# Side-chain chemistry of a nanobody against a GntR family regulator

The site on this GntR family transcriptional regulator from Streptomycetaceae posed a mixed chemical problem. A nanobody had to cover methionine, leucine and proline side chains while accommodating nearby acidic groups, which are costly to bury without a partner.

Target sequence: MPERSPRGTYLRLADALRAQISGDPTASLPSEAGLMELHGVSRTTVKRALDMIAAEGLIRSKPGIGWIVVGQEQKPPIFDQLAAMVAELNVGDPFPSEKHLTEQTGAARGTVRRALAQLEGAGILEVRHGKGRRVRALPAAQV

Starting nanobody: DVQLQASGGGSVQAGGSLRLSCVASQNVFNGLASGWYRQVPGSQRERVALIVAQLPLYAGSVEGRFTISRDNAKNSIYLQMNNLKPEDSAVYYCRAHAYDVYWGQGTQVTVSS

Here is the predicted structure of the unmutated complex.
């Protein structure tokens, strides 16, 4: 009679996490609760797997964020990404097209459009007649 | 820890060319902005060339003479500098704005008349 696999096989979870990290090192990892739900394992099992790959130097805990991949940045919200691009530019500079922004960020077109509308509404970007967008004002040191 | 290593600076006579390279320890040049700045002692660091979401931008003083390029497979950006002038003399810094900002240590360019 085959026995059920032992629960808490943190080694399989660690392998899955290593593969996820290798596939997209910039993506944030799921929360511990998310990993429990996704993999059907206890919190103790999740913590043990995370501790293992952290000891290997692949991830670390960051207060307020959760677990991050060592040496890689986590992607901020699309609005913050676009605002950061504006901060690299000068007043009067052209701003990247909606197409380039979706390609760069990987975000859905509607998400990019909403972020652009927010920047336009804040007076940071302006739409020029038939010429796309340009930087109208730089964001103040952000609060 | 992400590190940017700039190289390719040196001394050259006016009219000459140099190519700067910046190699990152990780894939940070396919982020939000990547490019080159320069600084003369006592002045603010100024933009030379940037790529922002695939859009290249140049300072007016270098447009037509400098070309920025990127090789994502090598985690590198480059600045081809042609027809160099004495006023191009500066320390050149590479910058990556992925989701954090990283700077290289700089490479000196000296153009003699």
């Amino acid at each position: 009679m085959p026995e059920r696999s032992p629960r808490g096989t943190y080694l399989r979870l660690a392998d899955a996490l290593r593969a996820q990290i290798s596939g997209d090192p910039t993506a944030s990892l799921p929360s511990e609760a998310g990993l429990m739900e996704l993999h059907g394992v206890s919190r103790t099992t999740v913590k043990r797997a995370l501790d293992m790959i952290a000891a290997e130097g692949l991830i670390r805990s960051k207060p307020g964020i959760g677990w991050i991949v060592v040496g890689q940045e986590q992607k901020p919200p699309i609005f913050d990404q676009l605002a950061a691009m504006v901060a690299e530019l000068n007043v009067g500079d052209p701003f990247p097209s909606e197409k380039h922004l979706t390609e760069q960020t990987g975000a859905a077109r509607g998400t990019v459009r909403r972020a652009l509308a927010q920047l336009e509404g804040a007076g940071i970007l302006e739409v020029r007649h038939g010429k796309g967008r340009r930087v109208r004002a730089l964001p103040a040191a952000q609060v | 820890d992400v590190q940017l290593q700039a190289s390719g600076g040196g001394s050259v006579q006016a009219g000459g060319s140099l190519r700067l390279s910046c190699v990152a320890s990780q894939n940070v040049f396919n982020g939000l902005a990547s490019g080159w700045y320069r600084q003369v002692p006592g002045s603010q660091r100024e933009r030379v060339a940037l790529i922002v979401a695939q859009l290249p931008l140049y300072a007016g003083s270098v447009e037509g003479r400098f070309t920025i390029s990127r090789d994502n497979a090598k985690n590198s950006i480059y600045l081809q500098m042609n027809n160099l002038k004495p006023e191009d003399s500066a320390v050149y810094y590479c910058r990556a704005h992925a989701y954090d900002v990283y700077w290289g240590q700089g490479t000196q360019v000296t153009v003699s008349s």

Every structure here was modelled, and every gain, loss or tie was a computed estimate rather than a measurement. Numbering runs sequentially along each chain and follows no antibody scheme. A script chose the substitutions, all in the binder, and each candidate was built on the template, the best design up to that point.

## 1. p.Val52Met and p.Leu57Met

In binder CDR2, Val52 lay against target Met85, Leu89 and Pro96, and Leu57 against target Pro94. Compared with the template, this candidate showed essentially no change in predicted affinity.

Met52 additionally reached target Glu88 and Met57 target Leu89, while binder Leu50 left that glutamate. Flexible nonpolar chains apparently fitted without offering an advantage, and the template stayed.

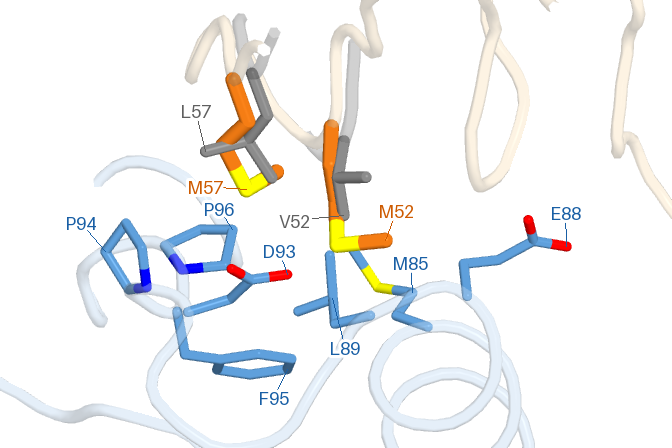
p.Val52Met and p.Leu57Met beside target Met85, Leu89, Pro94 and Pro96, with old side chains gray, new ones orange and target residues blue. Each close-up shows one of several predicted models, with close polar atoms joined by dashes; a bond that most other predictions lack is treated as absent in the text.

## 2. p.Tyr99Arg and p.Tyr102Asn

Both CDR3 tyrosines hydrogen-bonded to target Glu73, Tyr99 through its backbone, and Tyr99 also touched target Lys75, Pro76 and Gln81. The affinity prediction was a steep decline from the template.

No reliable pose emerged. Removing both rings may have left the loop poorly supported, though neither change could be blamed individually.

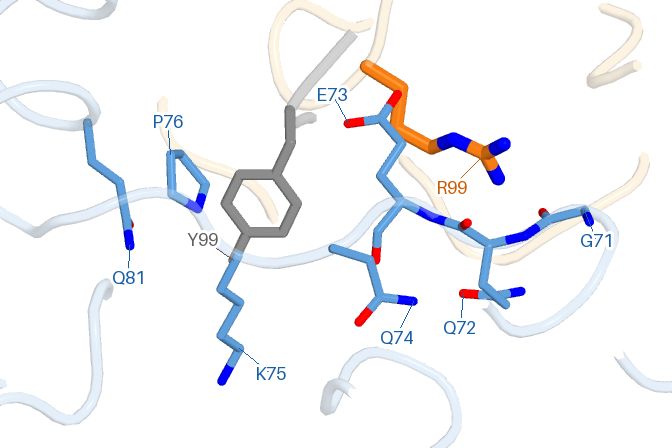
p.Tyr99Arg, laid onto the template's pose, near target Glu73, Lys75, Pro76 and Gln81.

## 3. p.Leu55Phe and p.Tyr99Phe

CDR2 Leu55 covered target Pro94, Phe95 and Pro96, while CDR3 Tyr99 sat by target Glu73. Judged against the template, the modelled hold on the target was looser.

The pose shifted: Phe55 missed target Phe95, and Phe99 moved to target Lys62 and Ile68, losing the backbone hydrogen bond. A rigid ring at 55 may have fitted the proline-rich loop less closely than leucine.

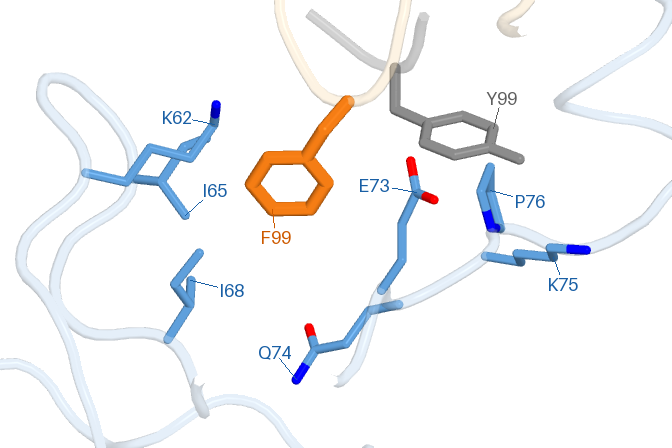
p.Tyr99Phe with target Lys62, Ile68, Glu73 and Lys75.

## 4. p.Tyr99Pro and p.Val101Thr

In CDR3, Tyr99 spanned target Glu73, Lys75, Pro76 and Gln81, whereas Val101 had no stable partner. Predicted binding held, and the template was kept.

Pro99 only grazed target Lys62 and Glu73, and Thr101 found no lasting contact. The tyrosine was therefore replaceable here. Proline's rigidity might have compensated, but the contacts did not explain the tie.

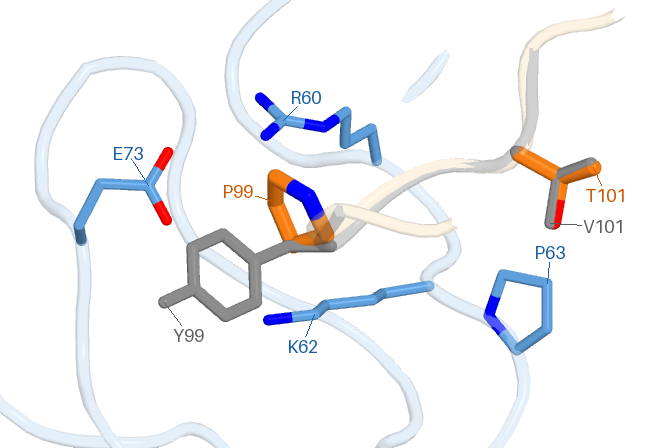
p.Tyr99Pro and p.Val101Thr near target Lys62 and Glu73, with the old binder laid onto the new pose.

## 5. p.Leu50Asn and p.Ala53Ser

CDR2 Leu50 rested on target Glu88, and Ala53 on target Met85, Pro96 and Gln104. With these substitutions, computed affinity stayed about where it was, so neither was adopted.

Asn50 hydrogen-bonded to the backbone of target Glu88, and Ser53 kept alanine's neighbours, although binder Val52 left target Pro96. The new bond may merely have repaid the cost of shedding water from polar groups.

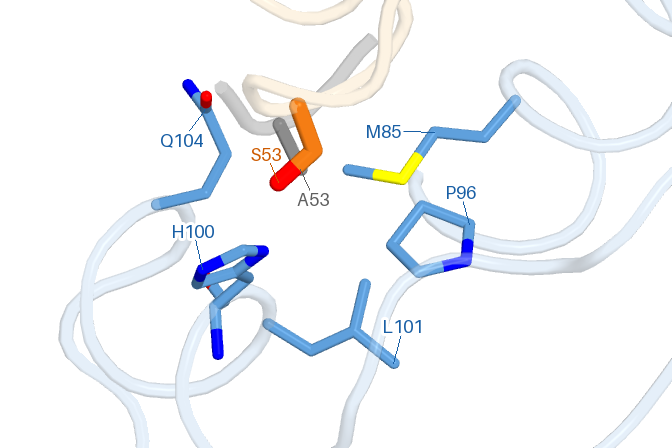
p.Ala53Ser among target Met85, Pro96 and Gln104.

## 6. p.Leu50Arg and p.Val52Gln

In CDR2, Leu50 adjoined target Glu88 and Val52 met the nonpolar patch of target Met85, Leu89 and Pro96. The candidate's predicted engagement with the target faded sharply.

The model gave no trustworthy pose. Since methionine at 52 and asparagine at 50 had been tolerated, the likely problems were an amide on that patch, arginine's bulk and charge, or both.

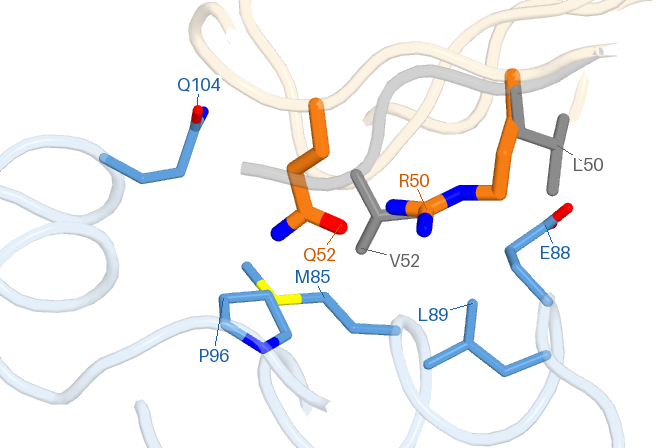
p.Val52Gln and p.Leu50Arg, laid onto the template's pose, beside target Met85, Glu88, Leu89 and Pro96.

## 7. p.Leu57Val and p.His97Arg

CDR2 Leu57 touched target Pro94, while CDR3 His97 lay against target Ala84 and hydrogen-bonded to target Glu88. Compared with the template, this binder showed a gain in predicted affinity and became the new template.

Arg97 kept the packing and formed a salt bridge with target Glu88, and Val57 touched both target Leu89 and Pro94. Arginine's dependable positive charge plausibly suited the carboxylate better than mostly neutral histidine, though valine may have contributed too.

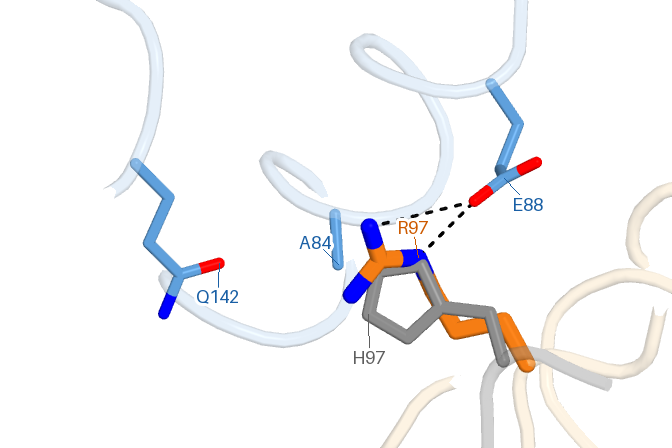
p.His97Arg with target Ala84 and Glu88.

## 8. p.Leu32Gln and p.Val57Gln

CDR1 Leu32 sat on target Gln81 and Met85, and CDR2 Val57 on target Leu89 and Pro94. The affinity estimate dropped far below the template's.

Gln32 retained only target Met85. Gln57 hydrogen-bonded to the backbone of target Pro94, but binder Leu55 lost target Pro94 and Phe95, and binder Gln54 lost target His100. The polar bond probably could not replace so much packing.

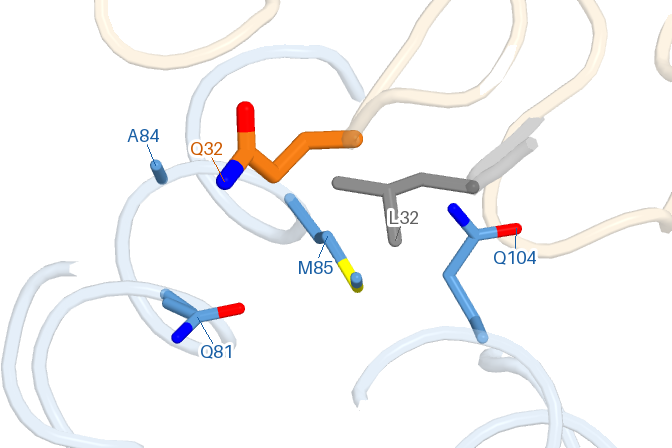
p.Leu32Gln beside target Gln81, Ala84 and Met85.

## 9. p.Asn30Arg and p.Val52Tyr

CDR1 Asn30 made a backbone hydrogen bond to target Gln104, and CDR2 Val52 nestled among target Met85, Leu89 and Pro96. Against the template, the predicted hold was far looser.

No dependable pose remained. Tyrosine may have been too broad for a space that accepted flexible methionine, but an effect of Arg30 could not be excluded.

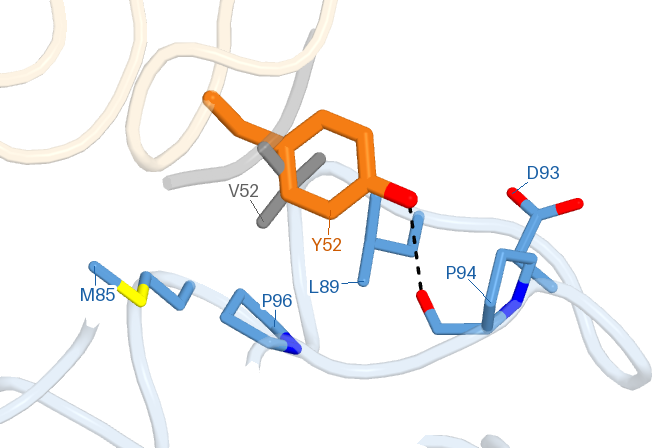
p.Val52Tyr near target Met85, Leu89 and Pro96.

## 10. p.Leu32Tyr and p.Arg95Asn

CDR1 Leu32 contacted target Gln81 and Met85, while CDR3 Arg95 formed a salt bridge with target Glu88. Modelled binding worsened.

Tyr32 lay on target Ala84, Met85 and Glu88, Asn95 had no consistent partner, and binder Tyr99 left target Gln81. Losing the charge pair was a plausible cause, alongside the extra bulk at 32.

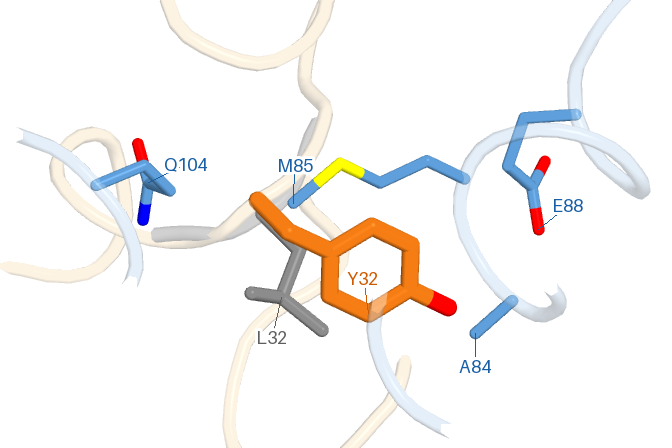
p.Leu32Tyr with target Ala84, Met85 and Glu88, the old binder laid onto the new pose.

## 11. p.Leu32Lys and p.Leu55Ile

CDR1 Leu32 leaned on target Gln81 and Met85, and CDR2 Leu55 on target Pro94, Phe95 and Pro96. With this pair, predicted affinity fell heavily.

The complex could not be placed with confidence. Lysine would bring charge against the target methionine, and isoleucine branches closer to the backbone than leucine; either might have disturbed the fit.

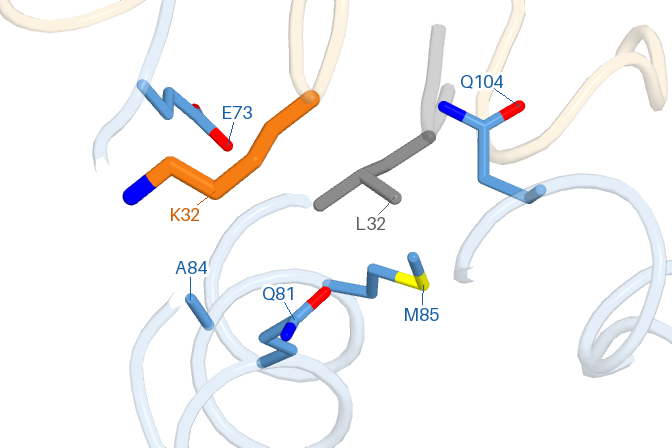
p.Leu32Lys near target Gln81, Ala84 and Met85.

## 12. p.Leu55Val and p.Tyr102Pro

CDR2 Leu55 spanned target Pro94 to Pro96, and CDR3 Tyr102 packed against and hydrogen-bonded to target Glu73. Engagement was predicted to fade greatly.

No credible pose was found. Valine has less reach than leucine, while proline removes the tyrosine's hydroxyl and constrains the backbone, so both contact regions may have suffered.

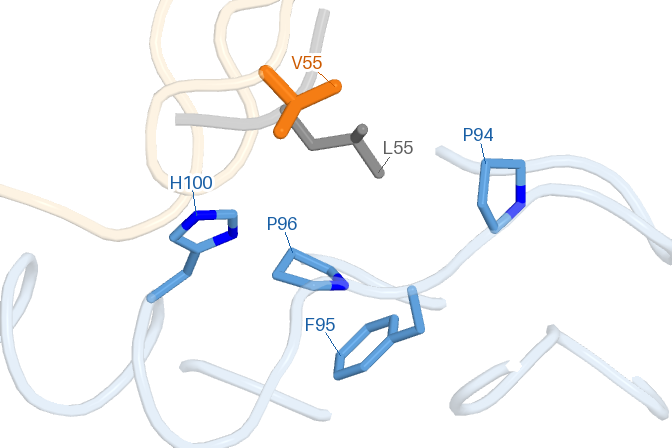
p.Leu55Val beside target Pro94, Phe95 and Pro96.

## 13. p.Ala53Gly and p.Tyr99Gly

CDR2 Ala53 touched target Met85, Pro96 and Gln104, and CDR3 Tyr99 lay along the target's Glu73 loop. Relative to the template, the candidate showed a large loss of computed affinity.

Both glycines merely brushed the target, and binder Asp100 drew away from target Glu73. Because proline at 99 had been tolerated with little contact, added loop flexibility or the missing methyl at 53 seemed likelier causes than loss of the ring alone.

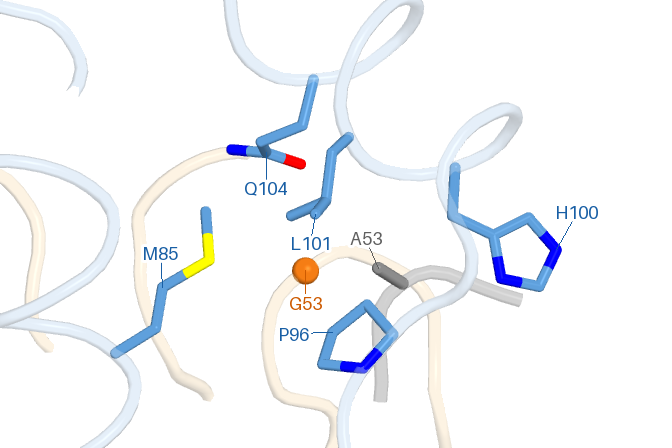
p.Ala53Gly among target Met85, Pro96, His100 and Gln104.

## 14. p.Leu55Tyr and p.Tyr102Pro

CDR2 Leu55 rested on target Pro94, Phe95 and Pro96, while CDR3 Tyr102 engaged target Glu73. The affinity prediction was a severe decline from the template.

The pose was again unresolved. Pro102, shared with candidate 12, could have accounted for both results, so the effect of a bulky ring at 55 remained uncertain.

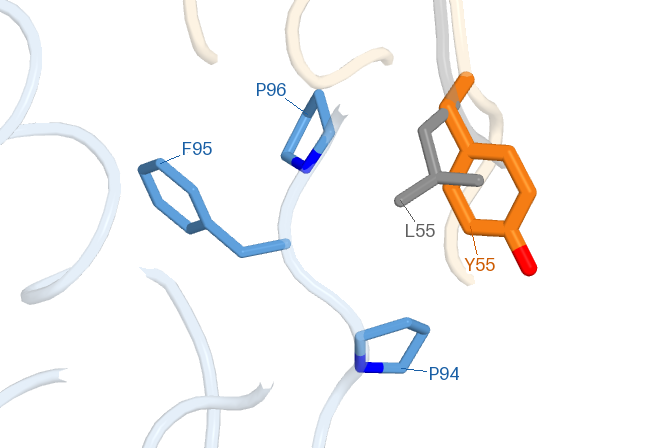
p.Leu55Tyr next to target Pro94, Phe95 and Pro96.

## 15. p.Gln54Glu and p.Pro56Ile

In CDR2, Gln54 touched target His100 and hydrogen-bonded to target Glu103, whereas Pro56 made no persistent contact. Judged against the template, the modelled hold was firmer, and this candidate took its place.

Glu54 hydrogen-bonded to target His100 and the backbone of target Ser97, and packed against target Pro96. Binder Ala53 and Val57 gave up some packing. The carboxylate probably suited these hydrogen-bond donors, although Ile56, itself without a steady contact, might have helped by freeing the backbone.

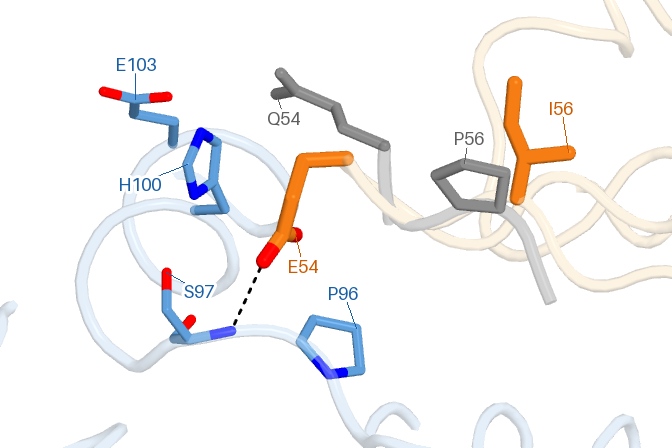
p.Gln54Glu and p.Pro56Ile with target Pro96, Ser97, His100 and Glu103.

## 16. p.Leu55Met and p.Ala98Pro

CDR2 Leu55 covered target Pro94, Phe95 and Pro96, and CDR3 Ala98 only skimmed target Glu73. Predicted binding worsened.

Met55 added target Leu89, Pro98 remained peripheral, and binder Tyr37 gained a hydrogen bond to target Glu88. However, binder Val52 and Glu54 left target Pro96, and Glu54 lost its bond to target Ser97. Those losses may have outweighed the additions.

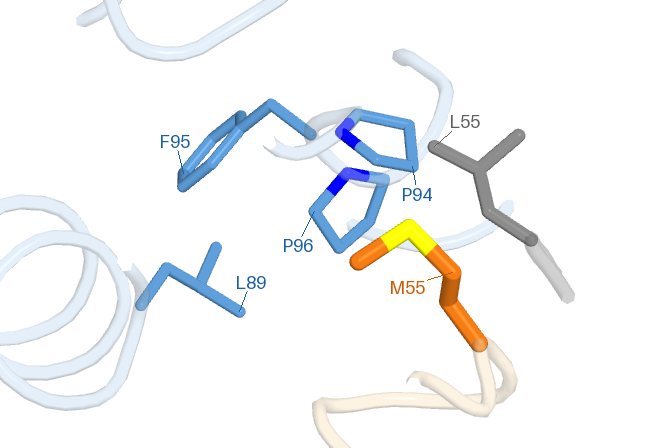
p.Leu55Met beside target Leu89, Pro94, Phe95 and Pro96.

## The resulting design and the target's preferences

Candidate 15 was the best overall, carrying p.Gln54Glu, p.Pro56Ile, p.Leu57Val and p.His97Arg. Its interface was modelled confidently, and it was predicted to bind far better than the starting nanobody.

Final nanobody: DVQLQASGGGSVQAGGSLRLSCVASQNVFNGLASGWYRQVPGSQRERVALIVAELIVYAGSVEGRFTISRDNAKNSIYLQMNNLKPEDSAVYYCRARAYDVYWGQGTQVTVSS

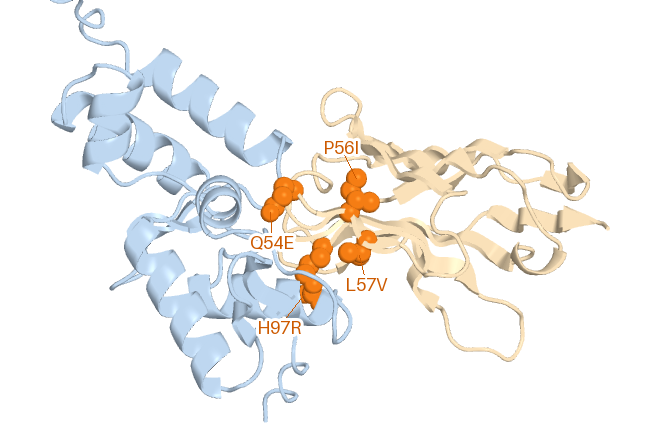
The final complex, with the target pale blue, the binder pale orange and side chains differing from the start as orange spheres.

Because substitutions came in pairs, preferences at single positions remained inferences. The predictions favored an aliphatic core on target Met85, Leu89 and Pro94 to Pro96: leucine at binder 32 and 55, valine or methionine at 52, valine at 57, and small alanine or serine at 53.

Around that core, they favored matched polar partners: binder Arg95 and Arg97 for target Glu88, Arg47 for target Asp93, Glu54 for target Ser97 and His100, and Tyr102 for target Glu73. Binder 50 accepted asparagine, and 99 accepted proline. The predictions disfavored candidates that put aromatic rings, glutamine or lysine into the core, introduced glycine at both 53 and 99, or replaced Leu55, Arg95 or Tyr102.